The binder in this tutorial covers a patch of strands, neighbouring loops and a little helix on a DUF2867 domain-containing protein from Pseudoxanthomonas. It is a nanobody, with binding loops CDR1, CDR2 and CDR3. All structures and effects on binding come from computer prediction, and none has been measured.

Target: MTRLSRARTCAVPADSALRPAVGGAYFAHCAGIALPCAPASALQAYRDLAALVPGWFEGLMGMRNRAMRMLGMKDLGRIGATGAGDVCVGDKIGIFTVFGHTPDEIVLGDEDRHLRVTLSLQLKREDGAARLYCATVVERPNRLGRFYMLPVNPIHRLIVPYLLEHYARRLRDEHAPSTKDTP

Starting nanobody: QVQLVETGGGLVQAGGSLRLSCAASGRIFNLLVIAWFRQAPGTEREFVALIDPYGRTDYADSVKGRFVISRDNDKNMAYLQMNSLKSEDTAIYYCGAGLPFPGEDLRDASSYNYWGQGTQVTVSS

Predicted complex (target, then binder):
């Protein structure tokens, strides 16, 4: 009876605010997943996903940030440090700056000089459930940015489906009738 | 962050032409809907024209056929070519920008998060 939700590579939805950047992108990837219930907002979905980032990946970002500081470059901070409460355009949550959001879509990006990364999370709501789409676009990297992207492509294609699948499982478990069950 | 600066306003005789420019700073210009609104004294901002990230355009009925909006994503610029100007076109013209989220009414000024300071266009008889 319990289905395992799988994240699948898909096209960026046609109505996503990130869709116009796909055609000219150096790198674009979108994964979609069915959620058993709708999160309160796209912002909440972003925060929930960020909190699920594995410790080993946060460790890799810590090493990257230390290396960037040694080179005099921007420190992105921690992915999972997204805070709480409402956000405005221009606020930083986690490693990204918010470019805009509605209850159903949030668009964020990195303001790094070496490459432009833009991320979209879009909810499509259905009778108490939802589909969630995570799209990432990288545009116009300089030479250092292109070198940086060599390992990022395969890692991104692994980490995003991992996070989406864990999120779907968490939402399923939170809404399961087994809260009164004894082992 | 996006900052917008309008240029090209001024005084022009009725029947004449004027081109407004909107220069945008920031990293997401190619994702933004760019729109022109205008405001005459004692009125609310009135939609004039918009151009979406795909180059699709929409115009207020009062300017259709006379005004042409365009954009150049490589230069982060949008333009409003105003032809056959009339005295009723006199107003402060504002450039607005926003992300085209589903369900937004793009003719409504509330759909735009970034605004320029405005440029005066005056059409004399």
């Amino acid at each position: 009876m319990t289905r395992l939700s799988r994240a699948r590579t898909c096209a960026v939805p046609a109505d996503s605010a990130l869709r116009p950047a796909v055609g000219g992108a150096y790198f674009a990837h979108c994964a979609g997943i069915a959620l058993p219930c709708a999160p309160a907002s796209a912002l909440q979905a972003y925060r929930d996903l960020a909190a699920l980032v594995p410790g080993w990946f946060e460790g890799l970002m810590g090493m990257r940030n230390r290396a960037m500081r040694m080179l005099g470059m921007k420190d992105l901070g921690r992915i999972g440090a997204t805070g709480a409460g409402d956000v405005c355009v221009g606020d930083k949550i986690g490693i990204f700056t918010v470019f805009g959001h509605t209850p159903d879509e949030i668009v964020l990006g990195d303001e790094d000089r070496h490459l432009r990364v833009t991320l979209s999370l879009q909810l499509k709501r259905e009778d108490g459930a939802a589909r969630l789409y995570c799209a990432t676009v990288v545009e116009r990297p300089n030479r250092l940015g292109r070198f940086y992207m060599l390992p990022v492509n395969p890692i991104h294609r692994l980490i995003v489906p991992y996070l989406l699948e864990h999120y779907a499982r968490r939402l399923r478990d939170e809404h399961a009738p087994s809260t009164k069950d004894t082992p | 962050q996006v900052q917008l600066v309008e240029t090209g306003g001024g005084l022009v005789q009725a029947g004449g032409s004027l081109r407004l420019s909107c220069a945008a700073s920031g990293r997401i210009f190619n994702l933004l809907v760019i729109a022109w609104f205008r405001q005459a004294p004692g009125t609310e901002r009135e939609f004039v024209a918009l151009i979406d990230p795909y180059g699709r355009t929409d115009y207020a009925d009062s300017v259709k056929g006379r005004f042409v909006i365009s954009r150049d994503n490589d230069k982060n610029m949008a333009y409003l070519q105003m032809n056959s100007l009339k005295s009723e076109d006199t107003a402060i013209y504002y450039c607005g920008a926003g992300l085209p989220f589903p369900g937004e009414d793009l003719r409504d000024a509330s759909s735009y998060n970034y605004w320029g300071q405005g440029t005066q266009v005056t059409v004399s008889s």

Residues are numbered sequentially along each chain, not by an antibody scheme. Each step changes the baseline, the best design so far.

## Step 1: Position 31

What does L31->F do in the nanobody's CDR1?

Prediction: Binding is much weaker. Leucine rests against target L18, P20 and A21. Phenylalanine gives up P20 and reaches target T118 and E139, while contact with target A17 passes from binder L99 to P100. The ring may be too bulky for this spot.

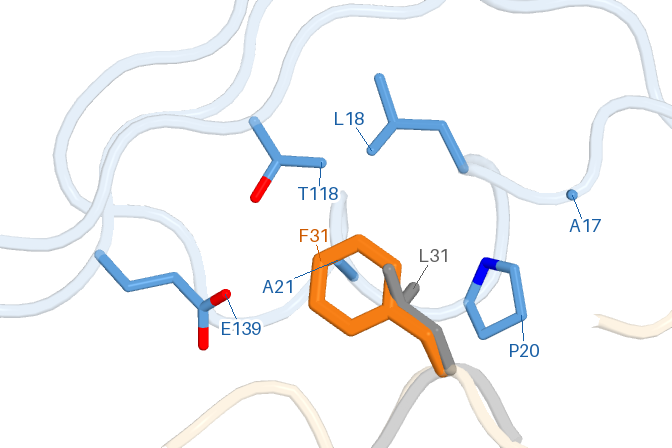
L31->F beside target L18, P20, A21, T118 and E139, with the old side chain gray, the new one orange and the target's residues blue. In every panel, a dashed line is a polar contact in that particular model; the discussion ignores those that don't recur across predictions.

## Step 2: Position 54

Can histidine stand in for tyrosine in CDR2, with Y54->H?

Prediction: Affinity is lower. Both rings lie against target P20, so the contacts do not explain the difference.

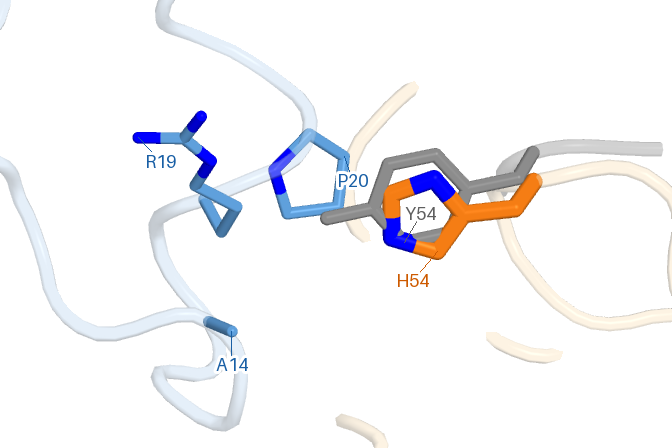
Y54->H with target A14, R19 and P20.

## Step 3: Positions 31, 53, 101 and 114

How does L31->I + P53->Y + F101->L + Y114->R fare?

Prediction: A large loss, with no reliable placement of the nanobody. The original side chains touch the target around P20 (binder L31 and P53), A17 and V107 (binder F101), and V89 (binder Y114). With all of them replaced, no single change can be blamed.

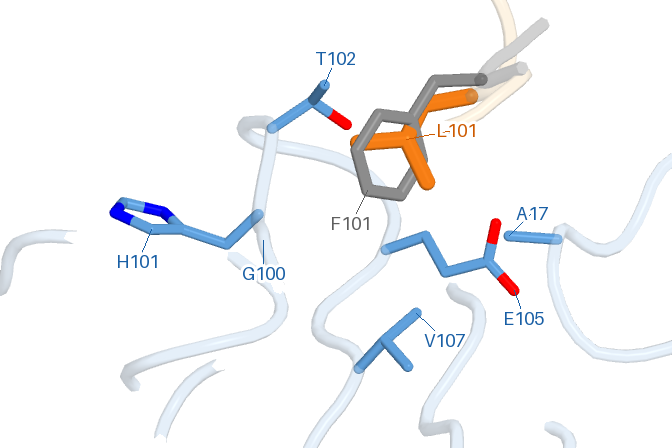
F101->L with target A17, G100, H101, T102, E105 and V107.

## Step 4: Position 53

What follows from P53->I in CDR2?

Prediction: Binding is weaker. Proline sits against target P20, whereas isoleucine meets target F99, G100 and V107 in a different binding pose. Proline restricts the backbone, so it may help hold the loop in shape.

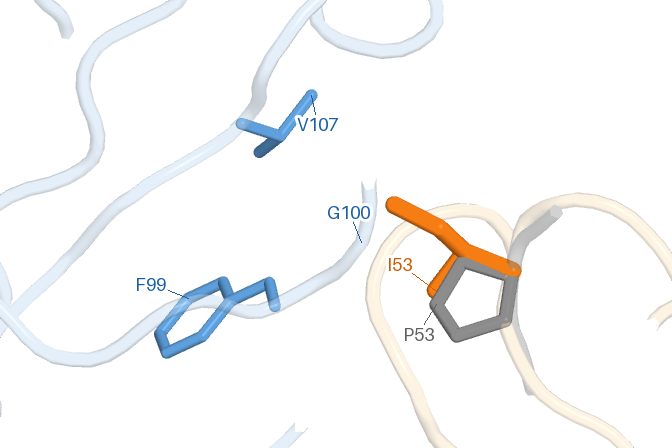
P53->I with target F99, G100 and V107, the old binder laid onto the new pose.

## Step 5: Leucine at 53

And P53->L, which branches farther from the backbone?

Prediction: Affinity is lower here too. The nanobody again adopts a different pose, trading target P20 for F99, G100 and V107. Hydrophobic character alone seems unable to replace proline's compact ring.

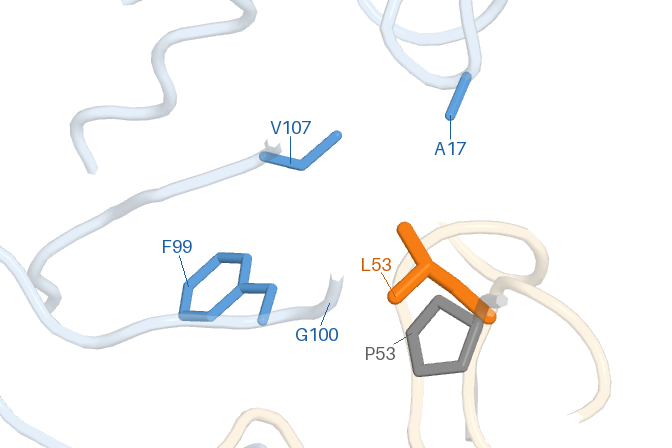
P53->L with target A17, F99, G100 and V107, the old binder laid onto the new pose.

## Step 6: Lysine at 31

What happens when L31->K puts a charge in CDR1?

Prediction: Binding is far weaker, and the pose is uncertain. Leucine's partners, target L18, P20 and A21, are nonpolar and would probably compensate a charged group poorly for leaving water.

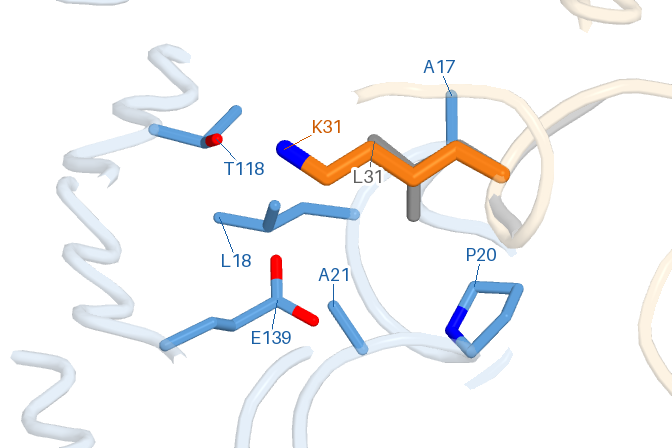
L31->K near target L18, P20, A21 and E139, the variant laid onto the earlier design's pose.

## Step 7: Position 99

How does CDR3 respond to L99->H?

Prediction: Affinity is much lower, and no dependable pose emerges. The binder's leucine nestles against target A17, F99 and V107. Histidine's flat, polar ring is likely a poor match for this oily surface.

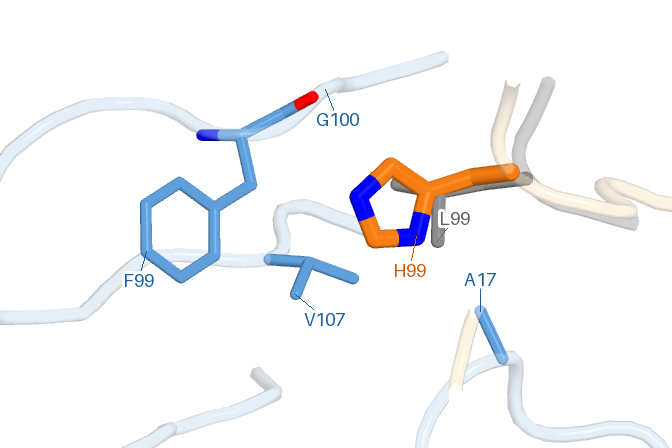
L99->H with target A17, F99, G100 and V107.

## Step 8: Threonine at 31

What about a smaller side chain, L31->T?

Prediction: A large loss. Threonine keeps target P20 and A21 but no longer touches L18. In CDR3, binder L99 loses target A17 and binder P102 loses target D15. A shorter, more polar residue appears to underfill the site.

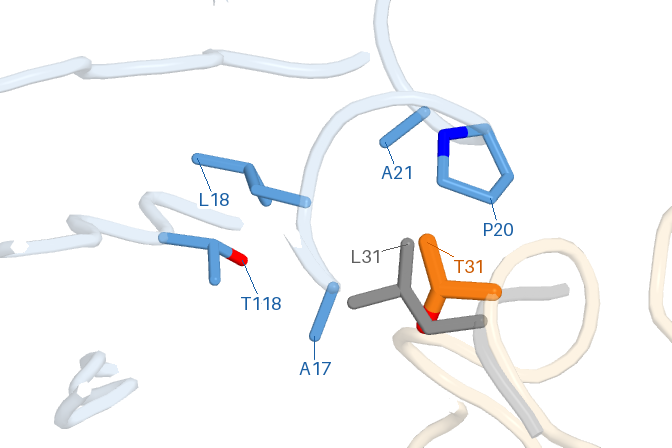
L31->T with target A17, L18, P20, A21 and T118.

## Step 9: Position 102

What comes of P102->R in CDR3?

Prediction: Affinity is higher. Proline merely leans on D15 in a target loop, while arginine forms a salt bridge with it. Pairing opposite charges is the likely source of the gain, and this design becomes the baseline.

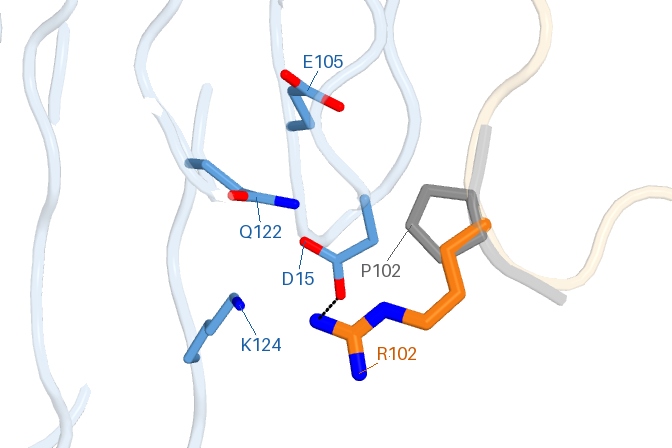
P102->R with target D15, E105, Q122 and K124.

## Step 10: Position 113

Does adding a negative charge to CDR3 with N113->D matter?

Prediction: Binding is about the same. The two side chains are similar in shape, and each touches target V89, which has no charge to pair with. The baseline keeps asparagine.

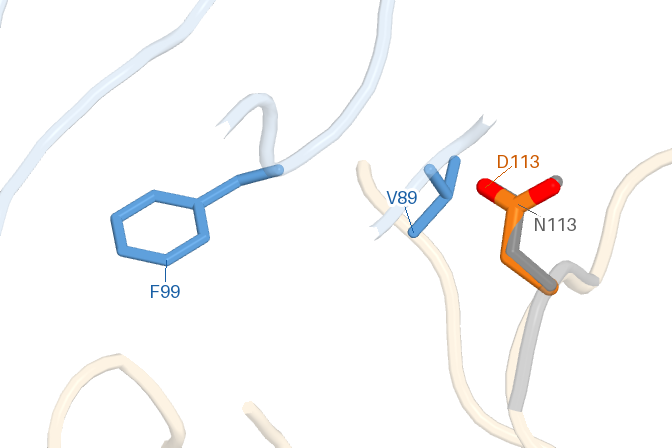
N113->D with target V89 and F99.

## Step 11: Position 101

Can a flexible chain replace a ring in CDR3, with F101->M?

Prediction: Binding is weaker. Phenylalanine spans target A17, G100, H101, T102, E105 and V107, and methionine loses A17 and G100. Binder L99 also leaves target A17, and binder Y114 loses its hydrogen bond to the backbone of target F99. The broad ring probably both fills the site and steadies the loop.

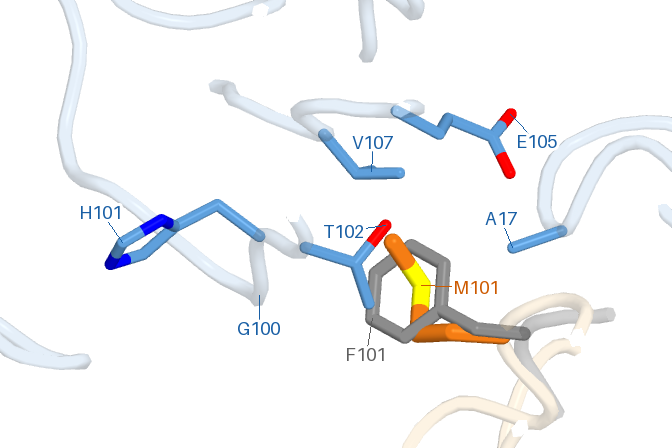
F101->M with target A17, G100, H101, T102, E105 and V107.

## Step 12: Positions 28, 30, 100 and 102

What is the effect of I28->H + N30->R + P100->I + R102->Y?

Prediction: Affinity is far lower. The pose shifts. Binder H28 keeps isoleucine's contact with target F99 and adds hydrogen bonds to target E111 and T118. Binder R30 replaces a hydrogen bond to target E139 with a salt bridge, and binder I100 only grazes target A17, as proline does.

However, binder Y102 cannot keep the salt bridge to target D15, and hydrogen bonds from binder Q1 and Y114 disappear. The changes cannot be judged separately, but new polar contacts evidently do not guarantee a predicted gain.

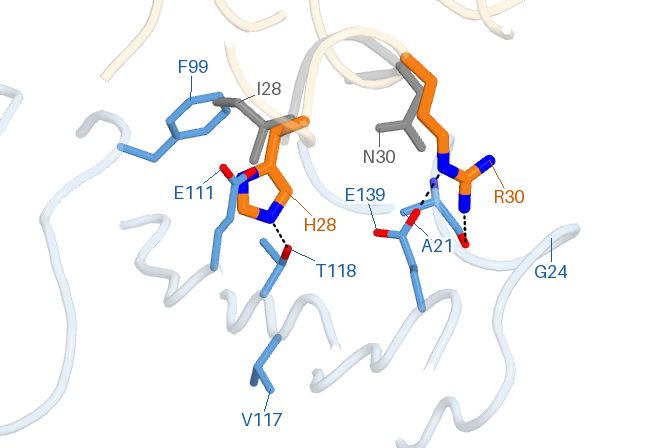
I28->H + N30->R with target F99, E111, T118 and E139.

## Step 13: Position 100

How does P100->R in CDR3 turn out?

Prediction: A gain. Proline skims target A17, and arginine lightly brushes D15, S16 and A17. Binder L99 meanwhile trades target A17 for G100. These faint contacts leave the cause unclear, though extra positive charge near target D15 or a freer backbone might help. The baseline now carries R100 and R102.

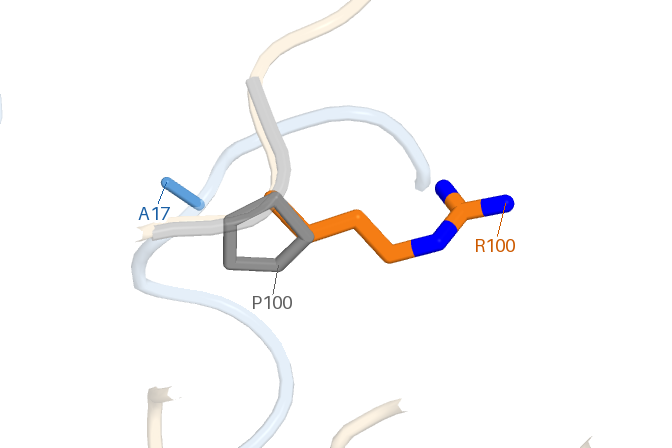
P100->R beside target A17.

## Step 14: Positions 27, 53, 101 and 102

Where does R27->Y + P53->L + F101->H + R102->L lead?

Prediction: Binding is much weaker, with no trustworthy pose. In the baseline, binder R27 lies along target E111, R113 and R116 and hydrogen-bonds to the backbone of target D112. The set also replaces the proline against target P20, the phenylalanine over target V107 and the arginine paired with target D15. P53->L gives a predicted loss alone in step 5, but its share here is unknown.

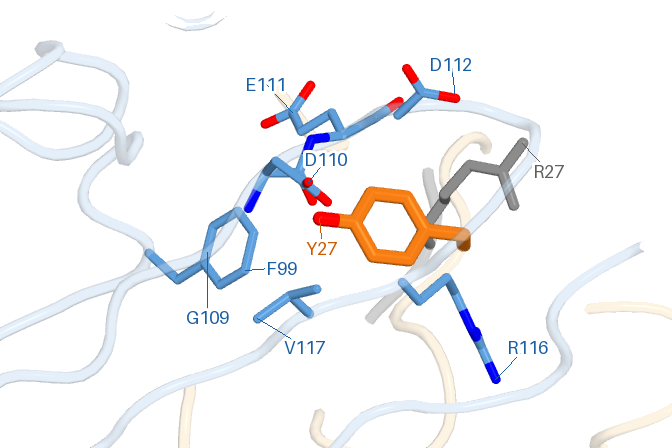
R27->Y near target E111, D112 and R116, the variant laid onto the earlier design's pose.

## Step 15: Tyrosine at 31

What does a ring with a hydroxyl do, in L31->Y?

Prediction: The loss is large. Like phenylalanine, tyrosine keeps target L18 and A21 but leaves P20. It hydrogen-bonds to target T118 and E139, yet the pose shifts, and binder N30 and Q1 lose their bonds to target E139 and E111, respectively. Taken together, the changes here suggest a site that suits leucine's size and nonpolar character.

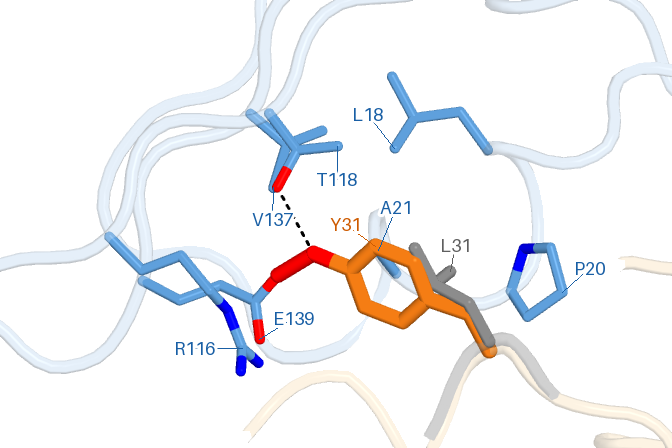
L31->Y with target L18, P20, A21, T118 and E139.

## Step 16: Position 114

What if Y114->G removes a CDR3 side chain altogether?

Prediction: Affinity is essentially unchanged. Tyrosine touches target V89 and hydrogen-bonds to the backbone of target F99, while glycine makes no lasting contact. Binder Q1's bond to target E111 goes too. These interactions appear dispensable, though the baseline keeps tyrosine.

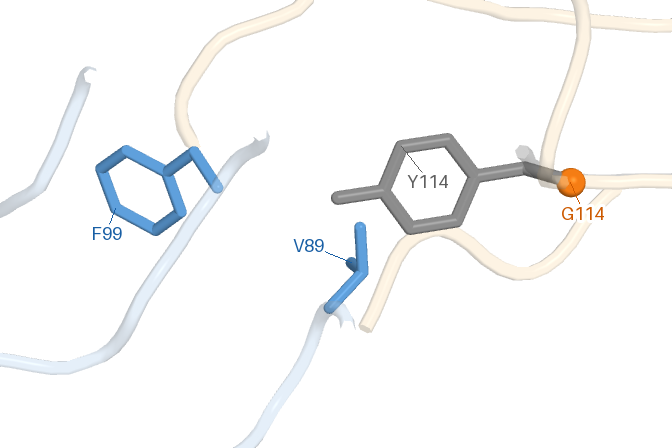
Y114->G with target V89 and F99.

## Step 17: Positions 28, 54, 113 and 114

What results from I28->P + Y54->E + N113->D + Y114->N?

Prediction: Binding is stronger, and the whole set joins the baseline. Binder P28 keeps target F99 and adds R116. Binder D113 stays on target V89, while binder E54 and N114 lose the tyrosines' contacts.

Binder R27 stops packing against target R116, joins binder V2 on target V89, and hydrogen-bonds to the backbone of target F99, as binder Y114 previously does. Binder Q1 loses its bond to target E111. Moving R27 away from a like charge may help, but no single change can take the credit.

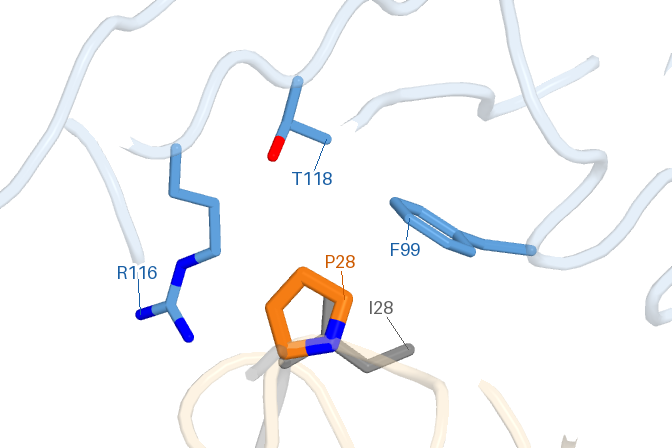
I28->P with target F99, R116 and T118.

## What the target wants

The best design carries I28->P + Y54->E + P100->R + P102->R + N113->D + Y114->N. Its predicted affinity is far higher than the starting nanobody's, and its interface is modelled with confidence.

Final nanobody: QVQLVETGGGLVQAGGSLRLSCAASGRPFNLLVIAWFRQAPGTEREFVALIDPEGRTDYADSVKGRFVISRDNDKNMAYLQMNSLKSEDTAIYYCGAGLRFRGEDLRDASSYDNWGQGTQVTVSS

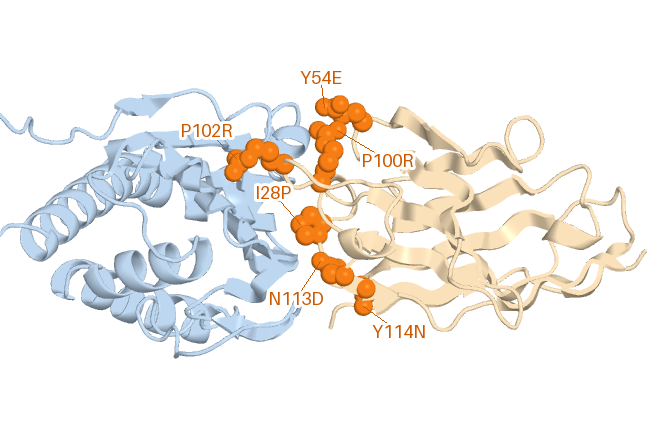
The final complex, with the target pale blue, the binder pale orange and the side chains that differ from the start as orange spheres.

The predictions favor a closely fitted nonpolar core: binder L31 against target L18, P20 and A21, binder L99 against target A17, F99 and V107, and the ring of binder F101 across target A17, G100 to T102, E105 and V107. They also favor compact binder P53 against target P20.

Around that core, they favor arginine at binder 102 to pair with target D15, and arginine at binder 100 for less clear reasons. Binder R27 and P28 cover target F99, and binder N30 hydrogen-bonds to target R116 and E139, although none of these is tested alone. Binder 113 and 114 look tolerant. Binder 54 is unresolved, since histidine alone gives a predicted loss while glutamate is part of a predicted gain.

The changes to avoid, by these predictions, are aromatic, charged or small polar residues at binder 31, isoleucine or leucine at 53, histidine at 99 and methionine at 101. Extra hydrogen bonds do not appear to make up for disturbing the core's fit.